Side-chain choices for a minibinder against a dihydrodipicolinate synthase family protein

The chemical problem at this site was that its leucines, valines and alanines lay among charged residues on a mostly helical surface. Covering nonpolar groups usually helps binding, but taking water away from a charge is costly unless a partner replaces it. The target was a dihydrodipicolinate synthase family protein from Hyphomicrobiales, and the binder was a 91-residue minibinder that met it with two helices.

Target sequence: MTEQRVRDTALGGIIAAILTPVHADLSIDTARLLAHARKLIADGCTRVSTFGSTGEGVSFSSDQKNAANQALLAGGVRPDQLLPAIMVSAVDTAARELKDIAALGCRHALVLPPFYYRNATLEGLVSYFEAVFERAGRPAVSFVLYNIPAMSGITITHDFVRALQAGKGAPIAGIKDSTGDLASGLAFVRAFPELSIFTGDDRVLPHLLDAGGAGMIGGLPNLYASDLAALYRTRAGDEAVRLAALAAERIAQIDATGGLLALKAGLADQNTDPAWRRAMPPLGTEFRAGHAK

Starting binder: MRRLFREFPSLFRRAFRVVNRKYDAGELSPELERAFEEFARFDFQVYLRFAQLMFRLESGEIGRREPEFRRRLREIERDFRELERMYRRLL

Folding the sequences together gives this model.
């Protein structure tokens, strides 16, 4: 094969930001997680993205996340079917999680910029990403950059992406754009044709795919993976219009009824399994010290 | 109406390709980029309205002969013609 700079077409499709089931003692319910991950892949997701926003990633320790990802592999999910997220701000913590991801055999990680520090400069952000990669021992892992300024306080700008590409950090394989702004996603596709551009917004997905985007990484597949996989394959015509309208209705209903918590409730209902409703504090309210009524 | 199922993706793809060619050539001014962003956002809104109307038609929630259906379809067709005008400004 001739070496040319091309997009990694294996990094694409419908990727579920998988929900994380938890026990009453706030430990991760790995059996439910594995069963759900296998179902999502069987229903047409190319990967599951563990411990992102929808997976409550900021609510778990590095040890908890690594153990859960290891359990998925032990249960038959392949490393190329995972996209673990790193959603921390400390260099040493991010580097440790990157090492863990590399040891799983994963070649990609979804990486949120260091949140909390809204005034970080472009140079400071580059320094952070380079420090993380160096501290992790420069593993064979490429980054999908996670653009969600409403949550992180940090915008993944085009200049920032270019600076990372020119620098000594991890290779950049893609961008997850969760702005909900079609124009933002299209600009990424245009400026970075070598990157896999994902939307986190189900409503944006059809137009992004038409422009050559790679797919989506989001929460709606937890409930409706088969329909979103069908939309990805169909792209146009009566069926694509119907599937797009259905996706838009479904995500609007989820947003109106609680977002992540509504997704957990929906999955509990679909599985007739109320344990799926439990969330980690502070999103969950079930845990009470001492005994509540 | 059947033409819109084909014409929406066709128009959007053409607009995107034009803008990409100008970008690659160093010819995408901030003004033209802003014009494309306006086109893309309007196209997105009109497409969602079209998709929603077709979903309601398919589900039986609205009938093809109802004045409301015809009015909404005419509004979508009018807005699509405006998208075509906006597209021409990108050339």
């Amino acid at each position: 094969m001739t070496e040319q700079r091309v997009r990694d077409t294996a990094l694409g499709g419908i990727i579920a930001a998988i929900l994380t089931p938890v026990h009453a003692d706030l430990s991760i319910d790995t059996a439910r997680l594995l069963a759900h991950a296998r179902k999502l892949i069987a229903d047409g997701c190319t990967r599951v993205s563990t411990f992102g926003s929808t997976g409550e990633g900021v609510s778990f320790s590095s040890d908890q996340k690594n153990a859960a990802n290891q359990a998925l592999l032990a249960g038959g999910v392949r490393p190329d079917q995972l996209l673990p997220a790193i959603m921390v701000s400390a260099v040493d913590t991010a580097a440790r999680e990157l090492k863990d991801i590399a040891a799983l055999g994963c070649r990609h990680a979804l990486v949120l910029p260091p949140f909390y520090y809204r005034n970080a400069t472009l140079e400071g952000l580059v320094s952070y990403f380079e420090a993380v990669f160096e501290r992790a021992g420069r593993p064979a892992v490429s980054f999908v950059l996670y653009n969600i300024p409403a949550m992180s306080g940090i915008t993944i700008t085009h200049d920032f992406v270019r600076a990372l590409q020119a620098g000594k950090g991890a290779p950049i394989a893609g961008i997850k754009d969760s702005t909900g702004d079609l124009a933002s996603g299209l600009a990424f596709v245009r400026a970075f044709p070598e990157l896999s551009i994902f939307t986190g917004d189900d409503r944006v997905l059809p137009h992004l795919l038409d422009a050559g985007g790679a797919g989506m990484i989001g929460g709606l597949p937890n409930l409706y993976a088969s329909d979103l996989a069908a939309l990805y394959r169909t792209r146009a015509g009566d069926e694509a219009v119907r599937l797009a309208a259905l996706a838009a209705e479904r995500i609007a209903q989820i947003d109106a009824t609680g977002g992540l918590l509504a997704l957990k409730a929906g999955l509990a209902d679909q599985n007739t399994d109320p344990a799926w409703r439990r969330a980690m504090p502070p999103l969950g309210t079930e845990f009470r010290a001492g005994h509540a009524k | 109406m059947r033409r819109l199922f084909r014409e929406f993706p066709s128009l959007f793809r053409r607009a995107f390709r034009v803008v990409n060619r100008k970008y690659d050539a160093g010819e995408l001014s901030p003004e033209l980029e802003r014009a494309f962003e306006e086109f893309a956002r309007f196209d997105f809104q009109v497409y969602l309205r079209f998709a929603q109307l077709m979903f309601r038609l398919e589900s039986g929630e609205i009938g093809r002969r109802e004045p409301e259906f015809r009015r909404r379809l005419r509004e979508i067709e009018r807005d699509f013609r405006e998208l075509e005008r906006m597209y021409r400004r990108l050339l």

All structures, and every verdict on whether binding rose, fell or held, were computed rather than measured. Each candidate was compared with the parent sequence, meaning the best design up to that point, and only improvements were carried forward.

The first candidate carried A15→F in binder helix 1, where the alanine had no lasting contact with the target. The prediction classed the mutation as affinity-reducing. The phenylalanine found no steady partner either, and binder N20 lost its contact with target R190. The added bulk may have disturbed the neighboring side chains.

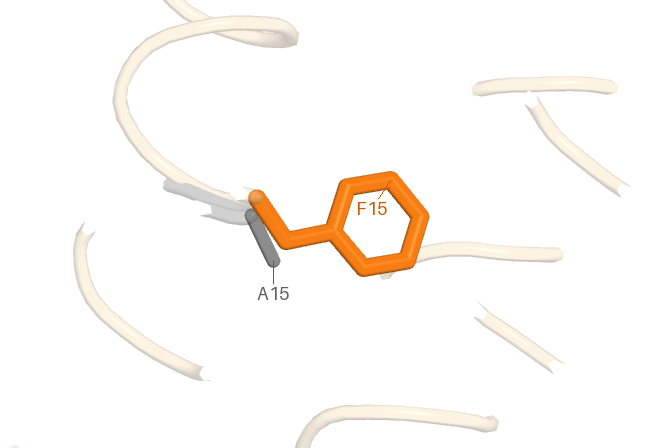
A15→F, with the old side chain gray and the new one orange; target residues, blue in other close-ups, are too distant to appear. Each close-up shows one of several predicted models, with close polar atoms joined by dashes; the text goes by what most predictions agree on, which may be fewer bonds.

E58→K reversed a helix 2 charge that had rested against target R242. The substitution was predicted to be about neutral for affinity. The lysine made no persistent target contact, while binder F50 picked up target V241. Either the glutamate contributed little or the new contact made up for it.

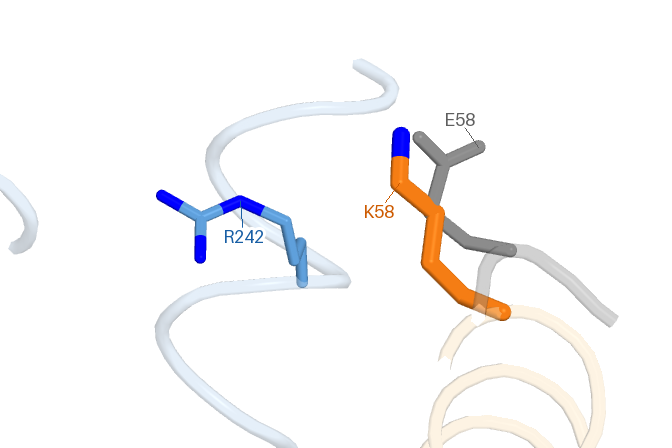
E58→K beside target R242.

F12→W enlarged a helix 1 ring that lay against target L186, H207 and D210. Predicted binding went down sharply. The complex could not be modelled with confidence, so there were no new contacts to inspect. My guess is that the indole was too large for the space.

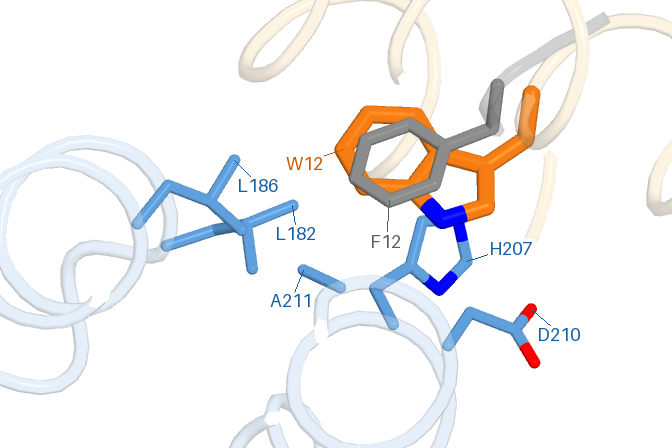
F12→W among target L182, L186, H207, D210 and A211.

One turn along, F16→Y added a hydroxyl to the ring touching target L186, V189 and A211. The calculation suggested poorer binding and gave no reliable placement of the binder. Those target side chains were all nonpolar, so the hydroxyl may have had to shed water without gaining a good partner.

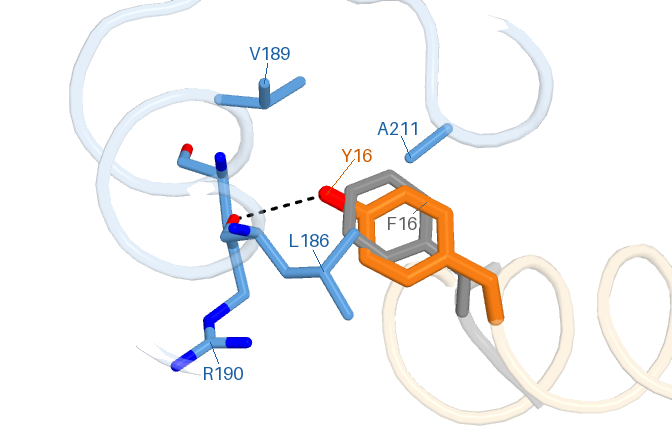
F16→Y with target L186, V189, R190 and A211.

D43→A removed the helix 2 carboxylate that hydrogen-bonded to target H207. It left the binder's predicted hold far looser than that of the parent sequence, with no trustworthy bound arrangement. A methyl group cannot make that hydrogen bond, which suggested that this polar contact helped to position the binder.

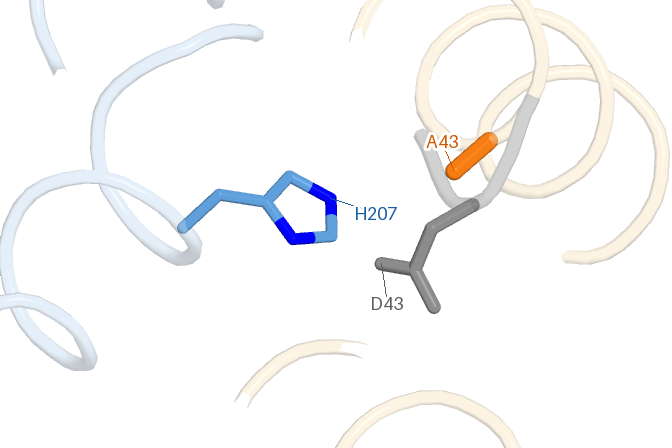
D43→A beside target H207.

R41→H replaced a helix 2 arginine that formed a salt bridge with D181 in a target loop. This candidate was predicted to bind about as well as the parent sequence. The histidine did not engage the target steadily, and binder F50 gained contact with target V241. The bridge seemed dispensable, perhaps because water competed well for both charges.

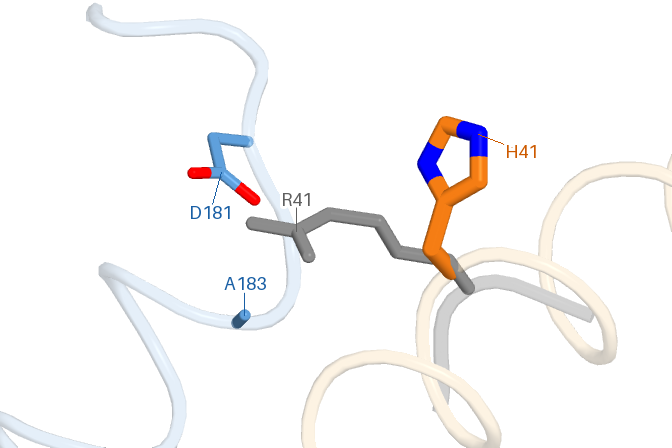
R41→H with target D181 and A183.

F55→V shrank a helix 2 side chain that covered target A245, L246 and E249. The computed verdict was roughly affinity-neutral. Valine kept A245 and touched target R242, giving up L246 and E249. A smaller nonpolar group apparently sufficed here.

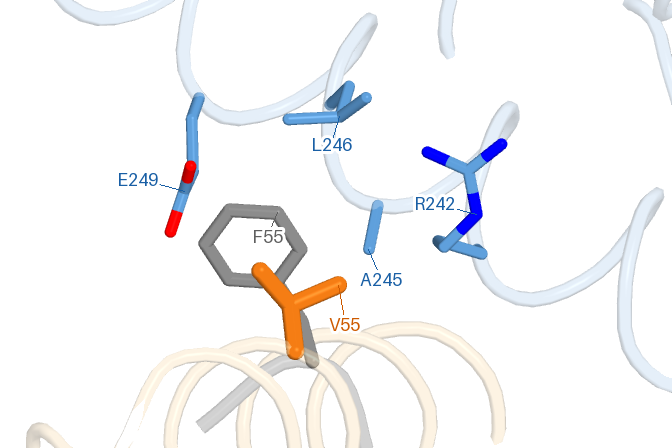
F55→V with target R242, A245, L246 and E249.

E33→K put a positive charge in place of the helix 2 glutamate that was salt-bridged to target R190. The substitution was predicted to reduce affinity greatly, and no convincing complex emerged. The likely cause was that attraction became repulsion at an arginine that binder V19, N20, Y23 and L28 also leaned on.

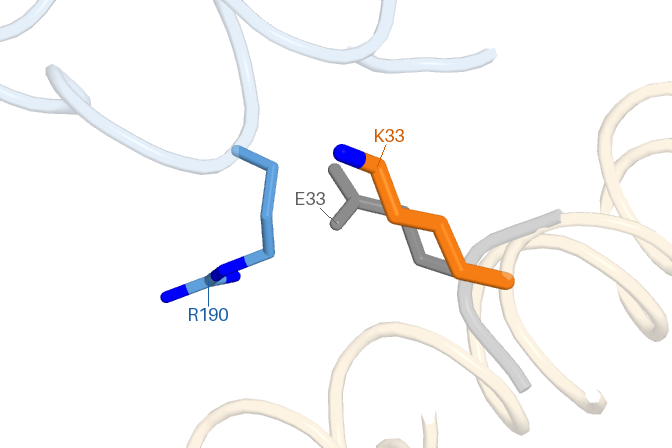
E33→K beside target R190.

R13→K changed a helix 1 arginine that lay against target D210 and formed a salt bridge with it. Predicted binding stayed about where it was. Lysine still touched D210 but no longer made the bridge, so that exact pairing probably mattered little. The starting design remained the parent sequence.

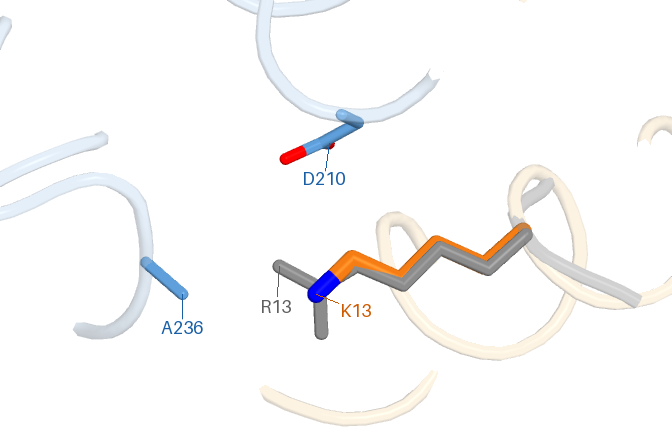
R13→K with target D210 and A236.

S59→R lengthened a helix 2 residue that had no regular contact with the target. The calculation suggested better binding. The arginine formed a salt bridge with target E249, and binder F55 gained contact with target R242. The long, positive side chain probably helped by reaching a carboxylate that serine could not. R59 became part of the parent sequence.

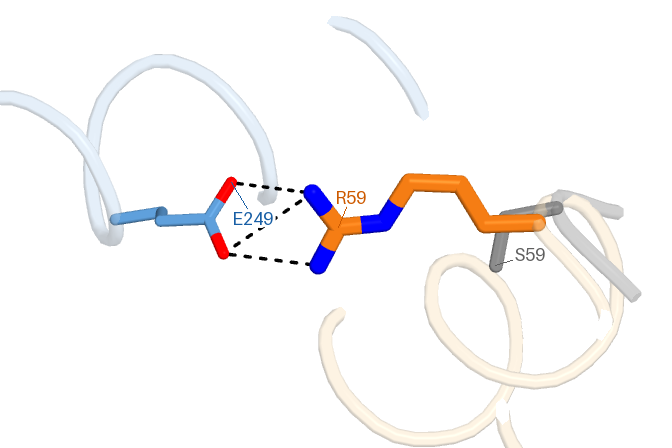
S59→R beside target E249.

N20→K replaced the helix 1 asparagine that rested on target R190. It left the modelled hold much tighter than that of the parent sequence. Lysine kept the contact and added a hydrogen bond to the R190 backbone. R190 lay near the C-terminal end of a target helix, where carbonyls often lack partners and positive charge is welcome, which could explain the size of the gain. K20 was carried forward with R59.

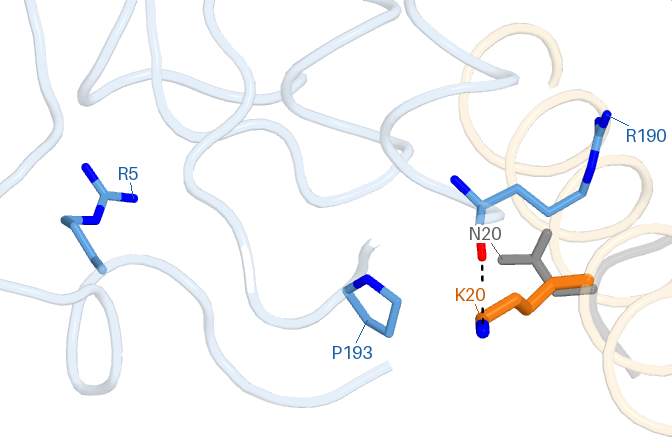
N20→K with target R5, R190 and P193.

E37→K reversed the charge of a helix 2 residue touching target A183. This candidate was predicted to be a worse binder than the parent sequence. Lysine still touched A183, but binder V19 lost contact with target R190. The contacts did not clearly explain the drop, though extra positive charge near binder R41 may have been unfavorable.

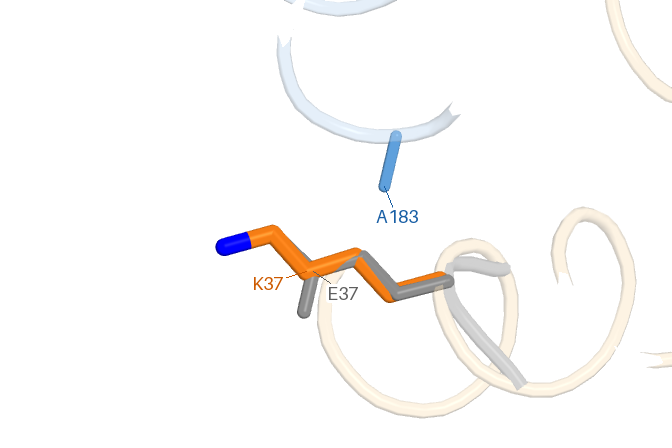
E37→K beside target A183.

F16→Y was then tried with K20 and R59 present, where the phenylalanine touched target L186, V189, R190 and A211. The prediction classed it as strongly affinity-reducing. Tyrosine hydrogen-bonded to the R190 backbone and stayed against R190 and A211, but lost L186 and V189, while binder F50 lost a contact with target V241. Both tyrosine candidates fitted the idea that this spot preferred a nonpolar ring, and here a new hydrogen bond apparently could not repay the lost packing.

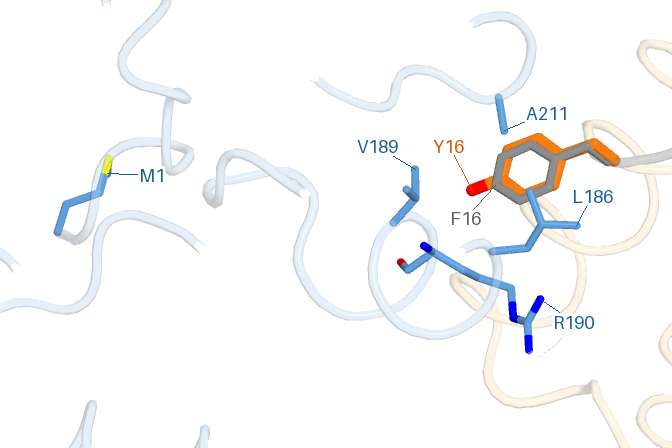
F16→Y with target M1, L186, V189, R190 and A211.

F44→L exchanged a helix 2 ring that sat against target L182, R203 and V204 for a branched aliphatic group. The substitution was predicted to enhance affinity. Leucine kept L182 and traded the other partners for target H207, while binder L48 came to rest on R203. The smaller side chain may have let the helix settle more comfortably. L44 joined K20 and R59 in the parent sequence.

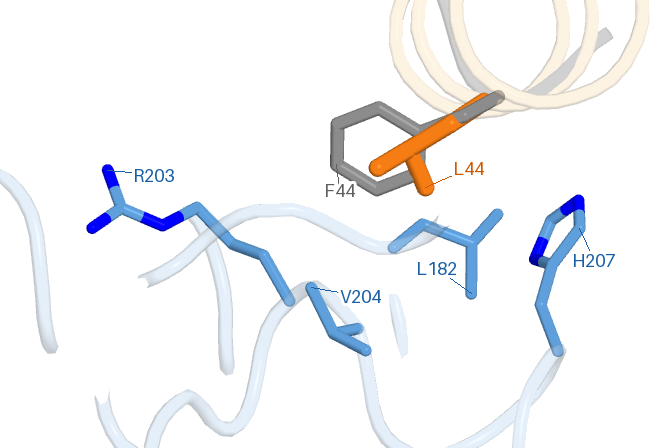
F44→L among target L182, R203, V204 and H207.

F5→S removed a ring early in helix 1 that touched target D238 and V241. Predicted binding stayed essentially put. Serine hydrogen-bonded to D238 and lay against target G237, making a backbone-to-backbone hydrogen bond with it, and binder P9 gained contact with target A236. These interactions seemed only to offset the lost ring, so F5 remained.

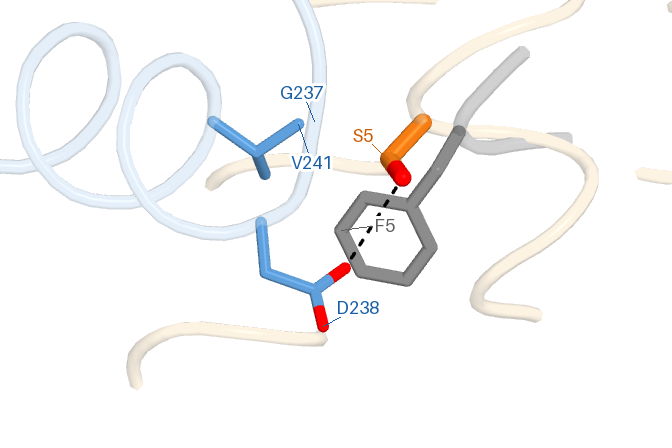
F5→S with target G237, D238 and V241.

V19→W enlarged a helix 1 side chain that touched target R190. The calculation suggested little change in binding. Tryptophan spread over target L186, A187 and R190, and binder F12 gained target A211, but binder loop residue L28 lost R190. The gains and the loss may have cancelled, and the mutation was not kept.

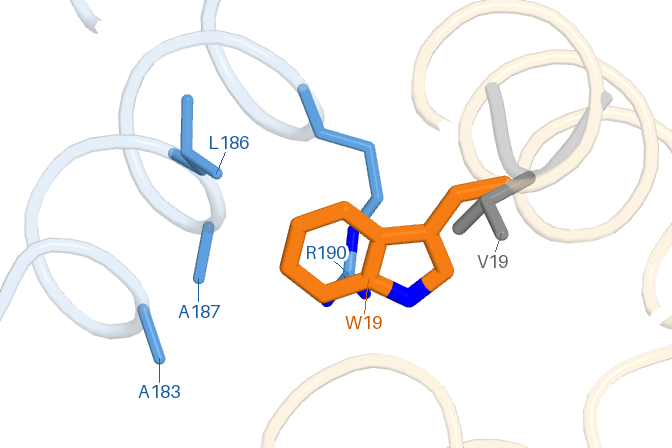
V19→W with target A183, L186, A187 and R190.

The best design overall carried N20→K, F44→L and S59→R. It was predicted to bind far better than the starting design, and its interface was modelled with confidence.

Best binder: MRRLFREFPSLFRRAFRVVKRKYDAGELSPELERAFEEFARFDLQVYLRFAQLMFRLERGEIGRREPEFRRRLREIERDFRELERMYRRLL

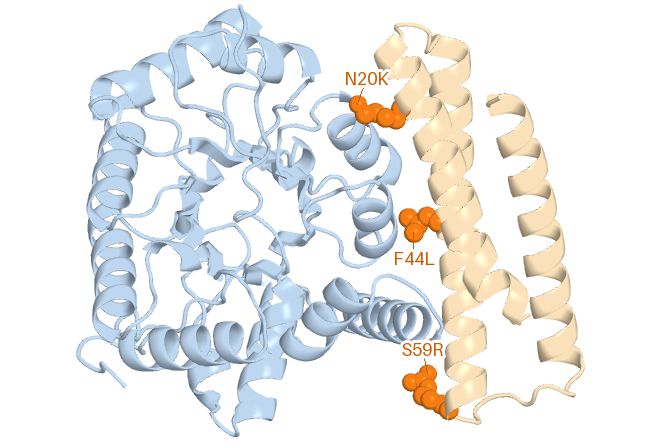
The whole final complex, with the target pale blue, the binder pale orange and the side chains that differ from the start as orange spheres.

The predictions favored a nonpolar center built on binder F12 and F16, covering the target surface around L186, with leucine preferred to phenylalanine at binder position 44. Around that center they favored specific polar partners on the binder: E33 for the charge of target R190, K20 for its backbone, D43 for target H207 and R59 for target E249.

Binder positions 5, 13, 19, 41, 55 and 58 each tolerated the one alternative tried, so a visible contact or salt bridge was not by itself evidence of importance. The predictions argued against extra bulk at binder positions 12 and 15, a hydroxyl on the ring at 16, lysine at 33 or 37, and loss of the hydrogen-bonding side chain at 43.